Student: What is the target, and where does the binder sit on it?

Tutor: It is a DUF721 domain-containing protein from Spirochaetota. The site is a mostly helical stretch from Asp76 to Ala89, including the aromatic Tyr81 and Phe84. All structures and binding effects discussed here are predictions, not measurements.

Student: The target sequence is: MSLDFRKSLIFIKFNVMEIIRSTLFDLLNKKGFYEKILELDAVEIYNDLVKNQFSALKESKAVGINKGLLTVHAPDSVLNYEVFVHKRALIQKINQILGKKLVNDIIVRIGG

The starting binder, a nanobody, is: QVKLQESGGGLVQPGGSLRLSCASSVPVSSIYAMGWYRQAPGKQRELVAGIASNGRTYYADSVKGRFTISRDDAKNTVFLQMNSLTTEDTAVYYCNAVQPDDYGPTDYWGQGTQVTVSS

Folding the sequences together gives this model.
Amino acid sequence: MSLDFRKSLIFIKFNVMEIIRSTLFDLLNKKGFYEKILELDAVEIYNDLVKNQFSALKESKAVGINKGLLTVHAPDSVLNYEVFVHKRALIQKINQILGKKLVNDIIVRIGG
Amino acid sequence: QVKLQESGGGLVQPGGSLRLSCASSVPVSSIYAMGWYRQAPGKQRELVAGIASNGRTYYADSVKGRFTISRDDAKNTVFLQMNSLTTEDTAVYYCNAVQPDDYGPTDYWGQGTQVTVSS
């Protein structure tokens, strides 16, 4: 078996393994592993922002995100209004920190 | 630039009513949200009521059922109808407008109108 033929077989085998690894990584991404990490980051970023930069909103809490819709809990109607009037700034800042447009809107639920 | 002018404050007996007005220099229908805040001596300023451009209203628990915020687009004015007033409602009342733009959120404030509830 010539050296060039053996190199070709090794090269083909190695490239198939790299394609399989790349395909598996892409499949895990499509199953939402990185999306889940980004969603958890978005929730944490909201909660950090309201504690550190939007102190009027500190009693509000992000609890989840689904299809770009961030759900925030507020204890009363006043906090609901305050989140509403800051909505655009919060969305922009969360997405800027994420480096990706993940949050499209914020909805506010009163209560826990 | 939004300019706001409050009116309608004054002295009223407990159980009485007042109607506050906030005139805007621009169409109120184009303003993202408008609200009434109040500040009593020695206390922090607090939201009393708010109204969004789509007509949704918001109320502090302490005034819910007694106060009504409304908007009159033809008059470029937001109103706060205050009923069943108590001495705890004594404060300077400020009109606020929120108008976000491409350069960031902006708040506009009136100069305030005094409401005094006293027997």

Numbering runs sequentially along each chain, without an antibody scheme. How do they meet?

Tutor: The nanobody's CDR1 and CDR2 loops gather around target Tyr81 and Phe84, CDR3 reaches Val85 and Arg88, and framework Leu47 rests against Val78 and Tyr81. Every substitution is in the nanobody, and each trial is compared with the current lead, initially this design.

Student: The first trial is Gly50Ser + Tyr58Arg, in CDR2. Gly50 grazes target Tyr81, while Tyr58 lies against Asn80, Tyr81 and Phe84. What happens?

Tutor: Predicted binding is reduced, and the placement becomes uncertain. Losing a ring beside the target's aromatics may hurt, but the two effects cannot be separated.

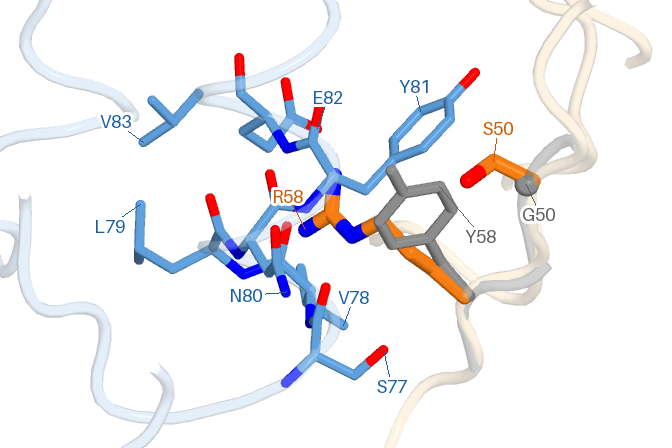
Gly50Ser + Tyr58Arg overlaid on the earlier pose near Asn80 and Tyr81, with old side chains gray, new ones orange and target residues blue. These views use one predicted model apiece and draw its polar contacts as dashes; the description keeps to bonds found in a majority of the models.

Student: What about Ala33Tyr + Gly35Phe in CDR1? Ala33 sits against target Tyr81, and Gly35 brushes it.

Tutor: The pair reduces predicted binding, leaving no reliable pose. Two large rings probably overfill the space there.

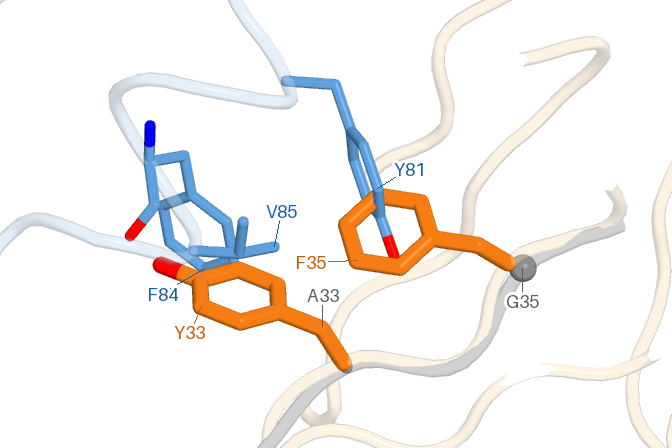
Ala33Tyr + Gly35Phe overlaid on the earlier pose beside target Tyr81, Phe84 and Val85.

Student: And Gly35Gln alone, at that marginal contact with target Tyr81?

Tutor: Predicted binding is reduced, with the arrangement unresolved. A faint contact need not mean spare room: glycine may fit because it has no side chain.

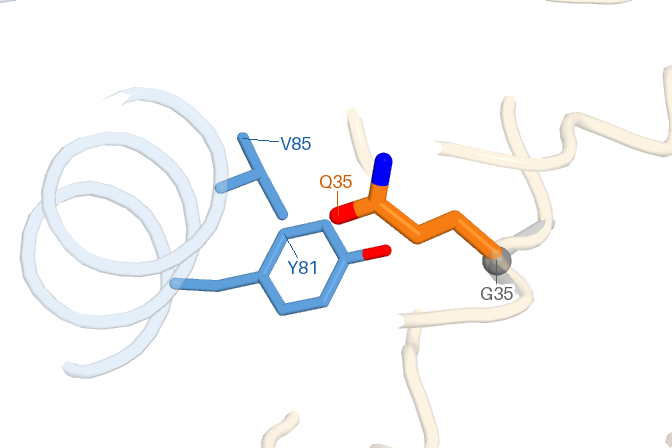
Gly35Gln overlaid on the earlier pose near target Tyr81 and Val85.

Student: Tyr58Gln replaces the ring touching target Asn80, Tyr81 and Phe84. How does it fare?

Tutor: It reduces predicted binding, and no dependable pose emerges. Flexible, polar glutamine presumably cannot supply the ring's broad, flat surface.

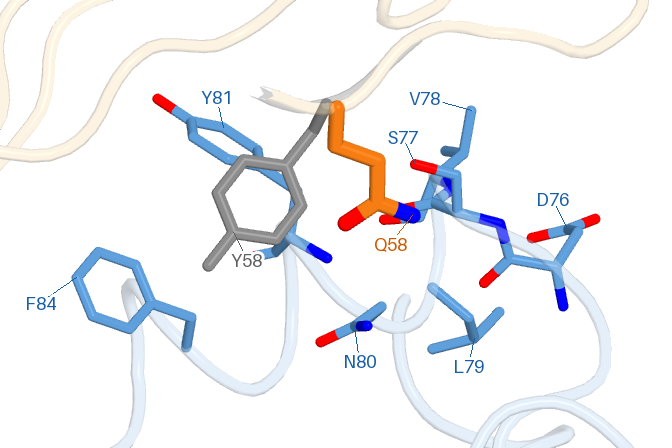
Tyr58Gln overlaid on the earlier pose near target Asn80, Tyr81 and Phe84.

Student: In CDR3, Pro105 just reaches target Ala89. What does Pro105Phe do?

Tutor: Predicted binding is reduced, and the docking is doubtful. So small a contact explains little, though proline may help shape the loop.

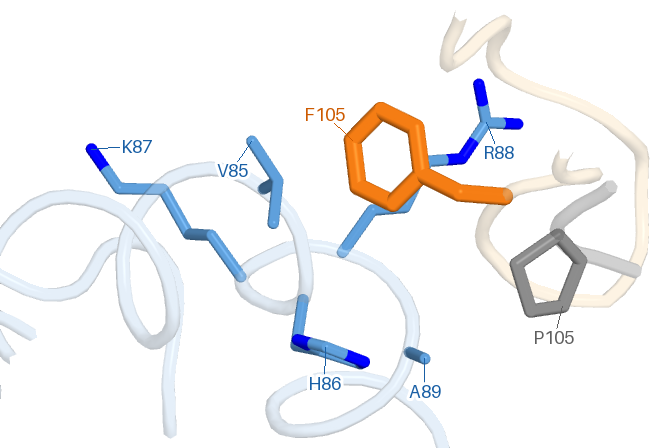
Pro105Phe beside the target stretch from Val85 to Ala89.

Student: Next is Tyr32Trp + Gly35Pro. Tyr32 hydrogen-bonds to the backbone of target Phe84 and leans on Phe84 and Val85; Gly35 skims Tyr81.

Tutor: Together they reduce predicted binding, without a trustworthy pose. Tryptophan lacks tyrosine's hydroxyl and proline constrains the backbone, so either could be responsible.

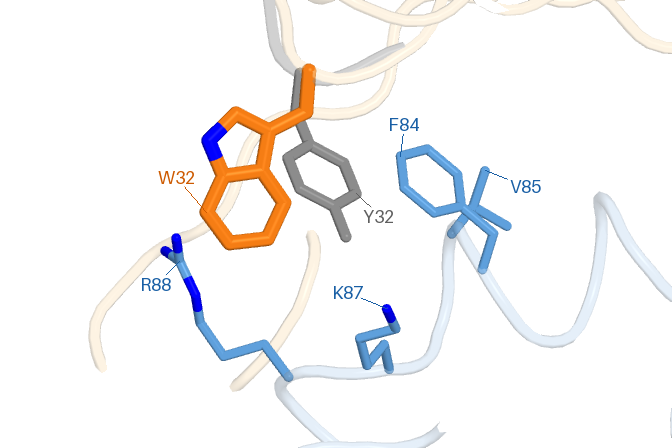
The Tyr32Trp substitution overlaid on the earlier pose near target Phe84, Val85 and Arg88.

Student: Does Gly35Ser, a small addition next to target Tyr81, behave differently?

Tutor: Predicted binding is reduced here too, with the placement unsettled. Since even serine costs something, the position probably needs glycine's minimal size or backbone freedom.

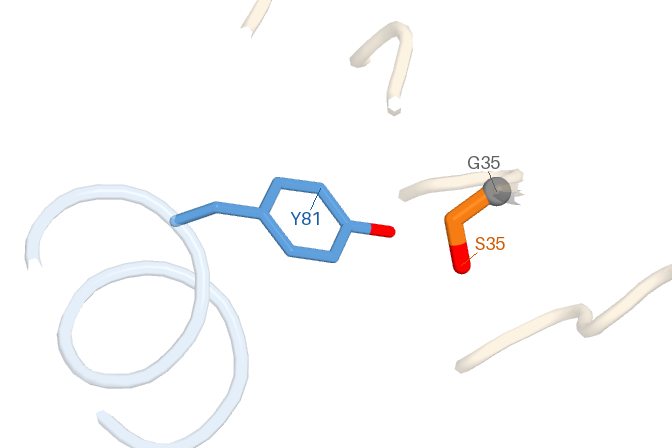
Gly35Ser overlaid on the earlier pose beside target Tyr81.

Student: What about Ile51Trp + Pro100Tyr? Ile51 in CDR2 hardly meets target Tyr81, and Pro100 in CDR3 rests on Arg88.

Tutor: Predicted binding is greatly improved, and this becomes the current lead. Tyr100 hydrogen-bonds to the backbone of target Val85 and lies against Arg88 and Ala89, while Trp51 still only grazes Tyr81. Binder Tyr32 also gains contact with Arg88, and binder Ala33 and Asn54 with Phe84. The contacts point toward Tyr100, but this trial cannot divide the credit.

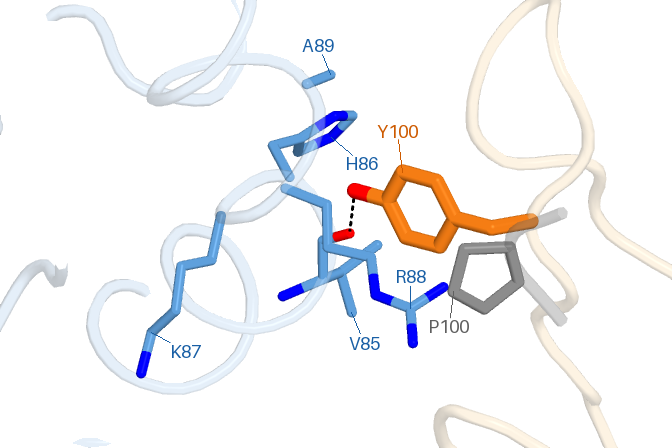
The Pro100Tyr substitution beside target Val85, Arg88 and Ala89.

Student: On that lead, Tyr32 bonds to the backbone of target Phe84 and contacts Phe84, Val85 and Arg88. What follows from Tyr32Val?

Tutor: Predicted binding is sharply reduced. Val32 scarcely reaches Phe84. Binder Ala33 loses Phe84, and binder Met34 loses its backbone hydrogen bond to Tyr81, although Tyr100 gains one to the backbone of Ala89. Tyrosine seems to help seat the whole CDR1 loop.

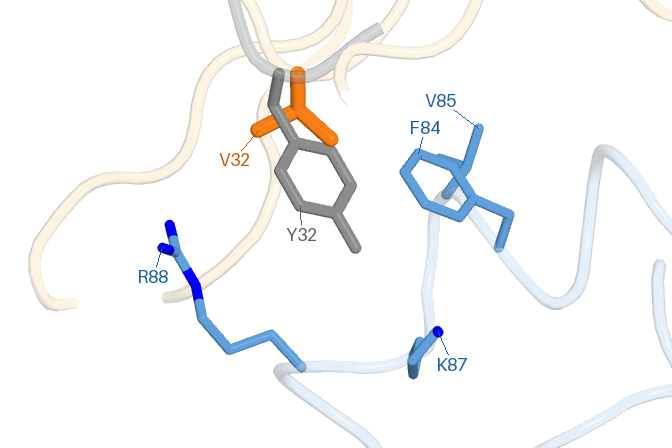
Tyr32Val near target Phe84, Val85 and Arg88.

Student: Ala33 now nestles against both target Tyr81 and Phe84. How does Ala33Phe do?

Tutor: Predicted binding is greatly reduced, and no convincing pose remains. A methyl group apparently fits by those rings where a benzyl group would push the partners apart.

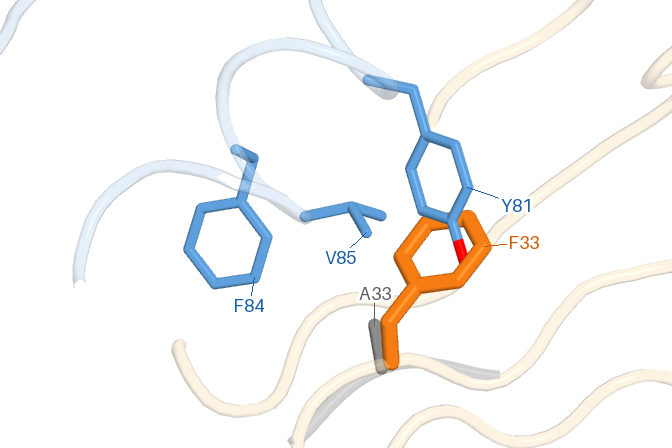
Ala33Phe overlaid on the earlier pose beside target Tyr81, Phe84 and Val85.

Student: And Arg56Gln? This CDR2 arginine has no lasting contact with the target.

Tutor: Predicted binding is improved, so the substitution joins the current lead. Gln56 makes no lasting contact either, though binder Tyr100 gains a hydrogen bond to the backbone of target Ala89. Removing a positive charge might suit a site containing Lys87 and Arg88, but the contacts do not establish why.

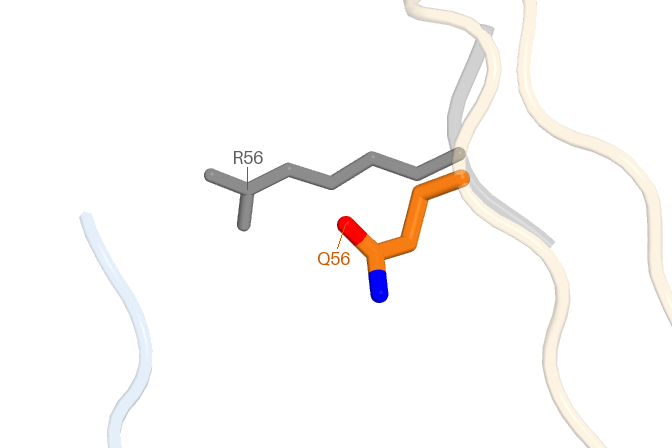
Arg56Gln, with no target residue near enough to be drawn.

Student: Nearby, Ser53 lightly brushes target Phe84. What does Ser53Asn change?

Tutor: Predicted binding is essentially unchanged, and the current lead keeps serine. Asn53 brushes Phe84 just as lightly, so either small polar residue seems acceptable at this edge.

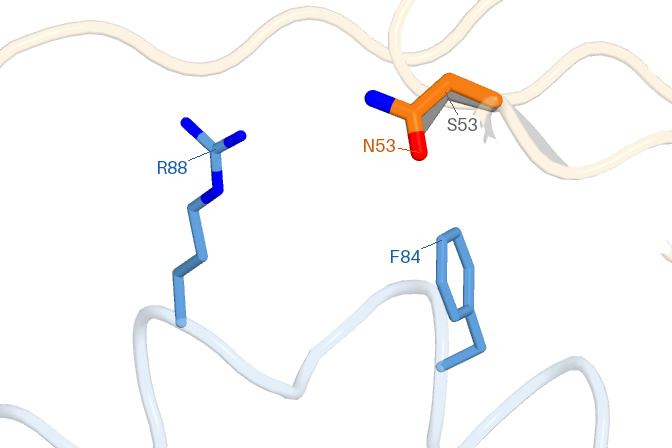
Ser53Asn near target Phe84 and Arg88.

Student: What about Gly35Lys, where glycine glances off target Tyr81?

Tutor: It greatly reduces predicted binding and leaves the pose in doubt. Target Glu82 is nearby, but any charge attraction is probably outweighed by the crowding or backbone strain suspected with serine and glutamine.

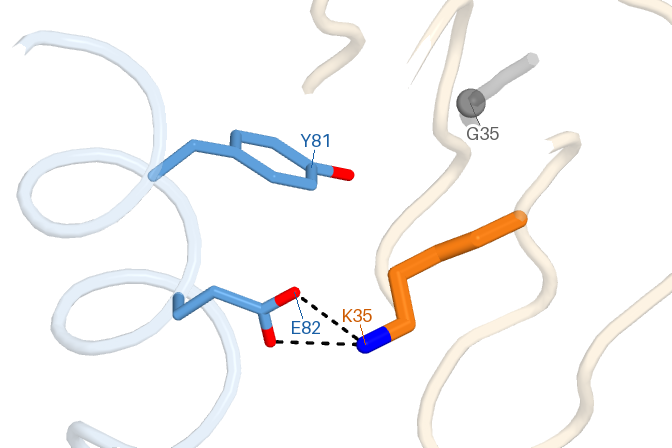
Gly35Lys near target Tyr81 and Glu82.

Student: Then Tyr32Arg + Ala33Leu. Tyr32 has its backbone bond to target Phe84 and touches Phe84, Val85 and Arg88; Ala33 meets Tyr81 and Phe84.

Tutor: Predicted binding is strongly reduced, with no secure placement. Arginine could repel target Arg88 and leucine could crowd the rings; neither is isolated here.

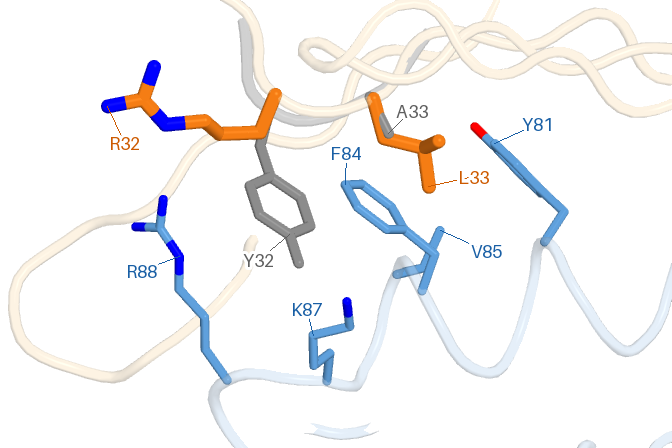
Tyr32Arg + Ala33Leu overlaid on the earlier pose near target Tyr81, Phe84 and Arg88.

Student: How about Tyr100Ile + Pro105Val? Tyr100 lies along target Val85, Arg88 and Ala89, hydrogen-bonding to their backbone, while Pro105 skims Val85, His86 and Ala89.

Tutor: The combination reduces predicted binding substantially. Ile100 retains only contact with Arg88, Val105 grazes Val85, and binder Tyr32 loses Arg88. The missing hydrogen bonds are a likely cause, though replacing proline may contribute.

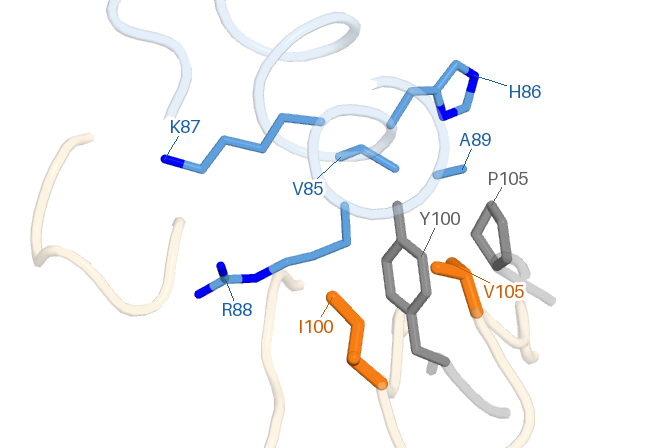
Tyr100Ile + Pro105Val beside the target stretch from Val85 to Ala89.

Student: In the current lead, Tyr58 rests against target Asn80 and Tyr81. What happens with Tyr58Phe?

Tutor: Predicted binding is improved, and phenylalanine is carried forward. Phe58 keeps the same partners, so the contacts alone do not explain the gain. Given the glutamine result, the ring seems to be what matters, and an unpaired hydroxyl may be costly to bury.

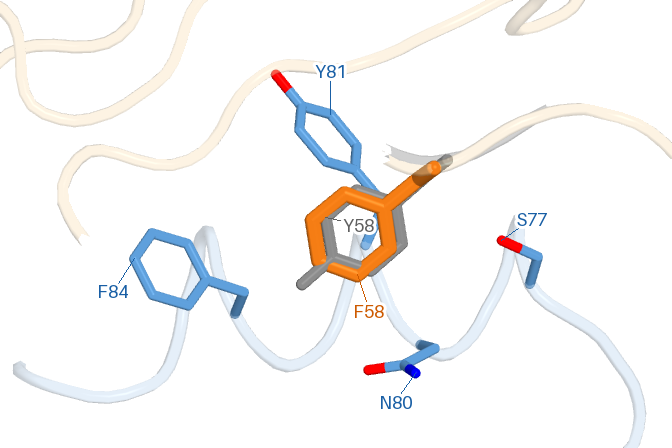
Tyr58Phe near target Ser77, Asn80, Tyr81 and Phe84.

Student: And Tyr32Leu, replacing the residue that bonds to target Phe84's backbone and touches Phe84, Val85 and Arg88?

Tutor: Predicted binding is heavily reduced. Leu32 still presses on Phe84 but loses the hydrogen bond and the other contacts. As with valine, binder Ala33 loses Phe84 and Met34 its bond to Tyr81; Tyr100 also loses its packing against Val85. Hydrophobicity alone apparently cannot replace tyrosine's reach and hydroxyl.

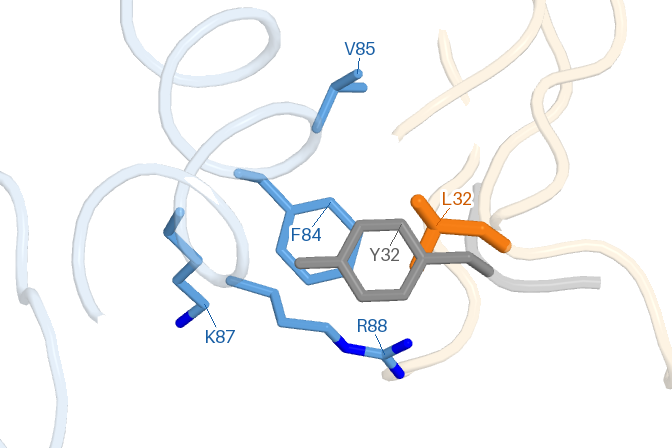
Tyr32Leu near target Phe84, Val85 and Arg88.

Student: What about Tyr100Trp? Tyr100 bonds to the backbone of target Val85 and Ala89, and contacts both along with Arg88.

Tutor: Predicted binding is greatly reduced. Trp100 still lies against Arg88 and Ala89, but the hydrogen bonds and the Val85 contact disappear. A larger ring seems no substitute for a well-placed hydroxyl.

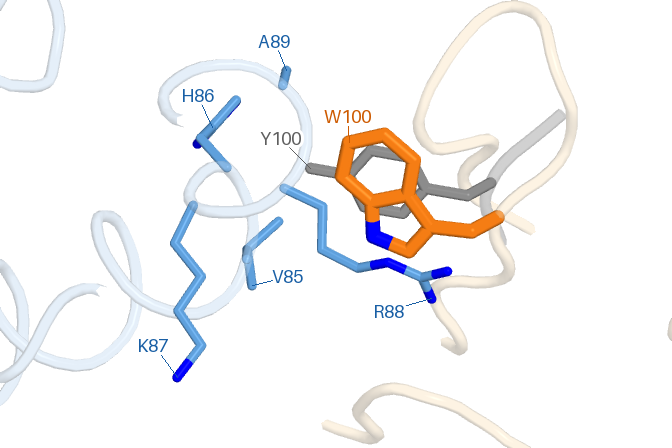
Tyr100Trp beside target Val85, Arg88 and Ala89.

Student: Which design comes out best overall?

Tutor: The one carrying Ile51Trp + Arg56Gln + Tyr58Phe + Pro100Tyr. Its predicted binding is greatly improved over the start, and its interface is modelled with confidence.

Its sequence is: QVKLQESGGGLVQPGGSLRLSCASSVPVSSIYAMGWYRQAPGKQRELVAGWASNGQTFYADSVKGRFTISRDDAKNTVFLQMNSLTTEDTAVYYCNAVQYDDYGPTDYWGQGTQVTVSS

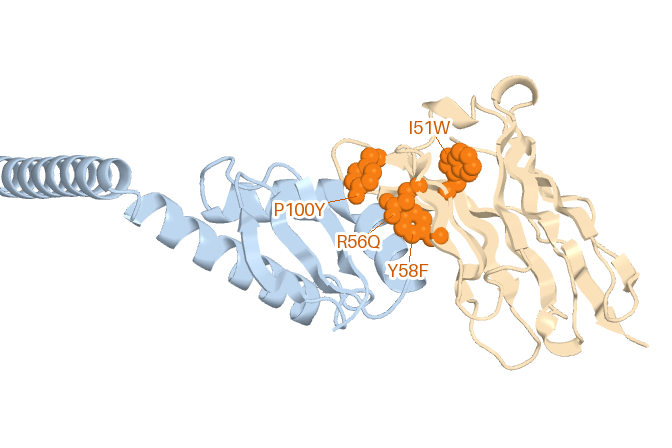
The final complex, with the target pale blue, the binder pale orange and side chains that differ from the start as orange spheres.

Student: So what does this target want from a binder?

Tutor: The predictions favor tyrosines at binder positions 32 and 100, which combine ring packing with hydrogen bonds to the target backbone, at Phe84 for the first and at Val85 and Ala89 for the second. At 58 they favor a plain aromatic ring against target Asn80 and Tyr81. Beside target Tyr81 they favor the small Ala33 and Gly35.

Binder Met34 and Tyr59 add backbone hydrogen bonds to target Tyr81 and Ser77, while binder Leu47, Ala52, Asn54 and Val98 supply packing, though none of these is varied. Glutamine is preferred to arginine at 56, serine and asparagine both suit 53, and Trp51's own contribution remains unknown.

The predictions argue against enlarging 33 or 35, losing the ring at 58, putting phenylalanine in place of Pro105, or trading Tyr32 or Tyr100 for a side chain that offers only hydrophobic surface or extra bulk.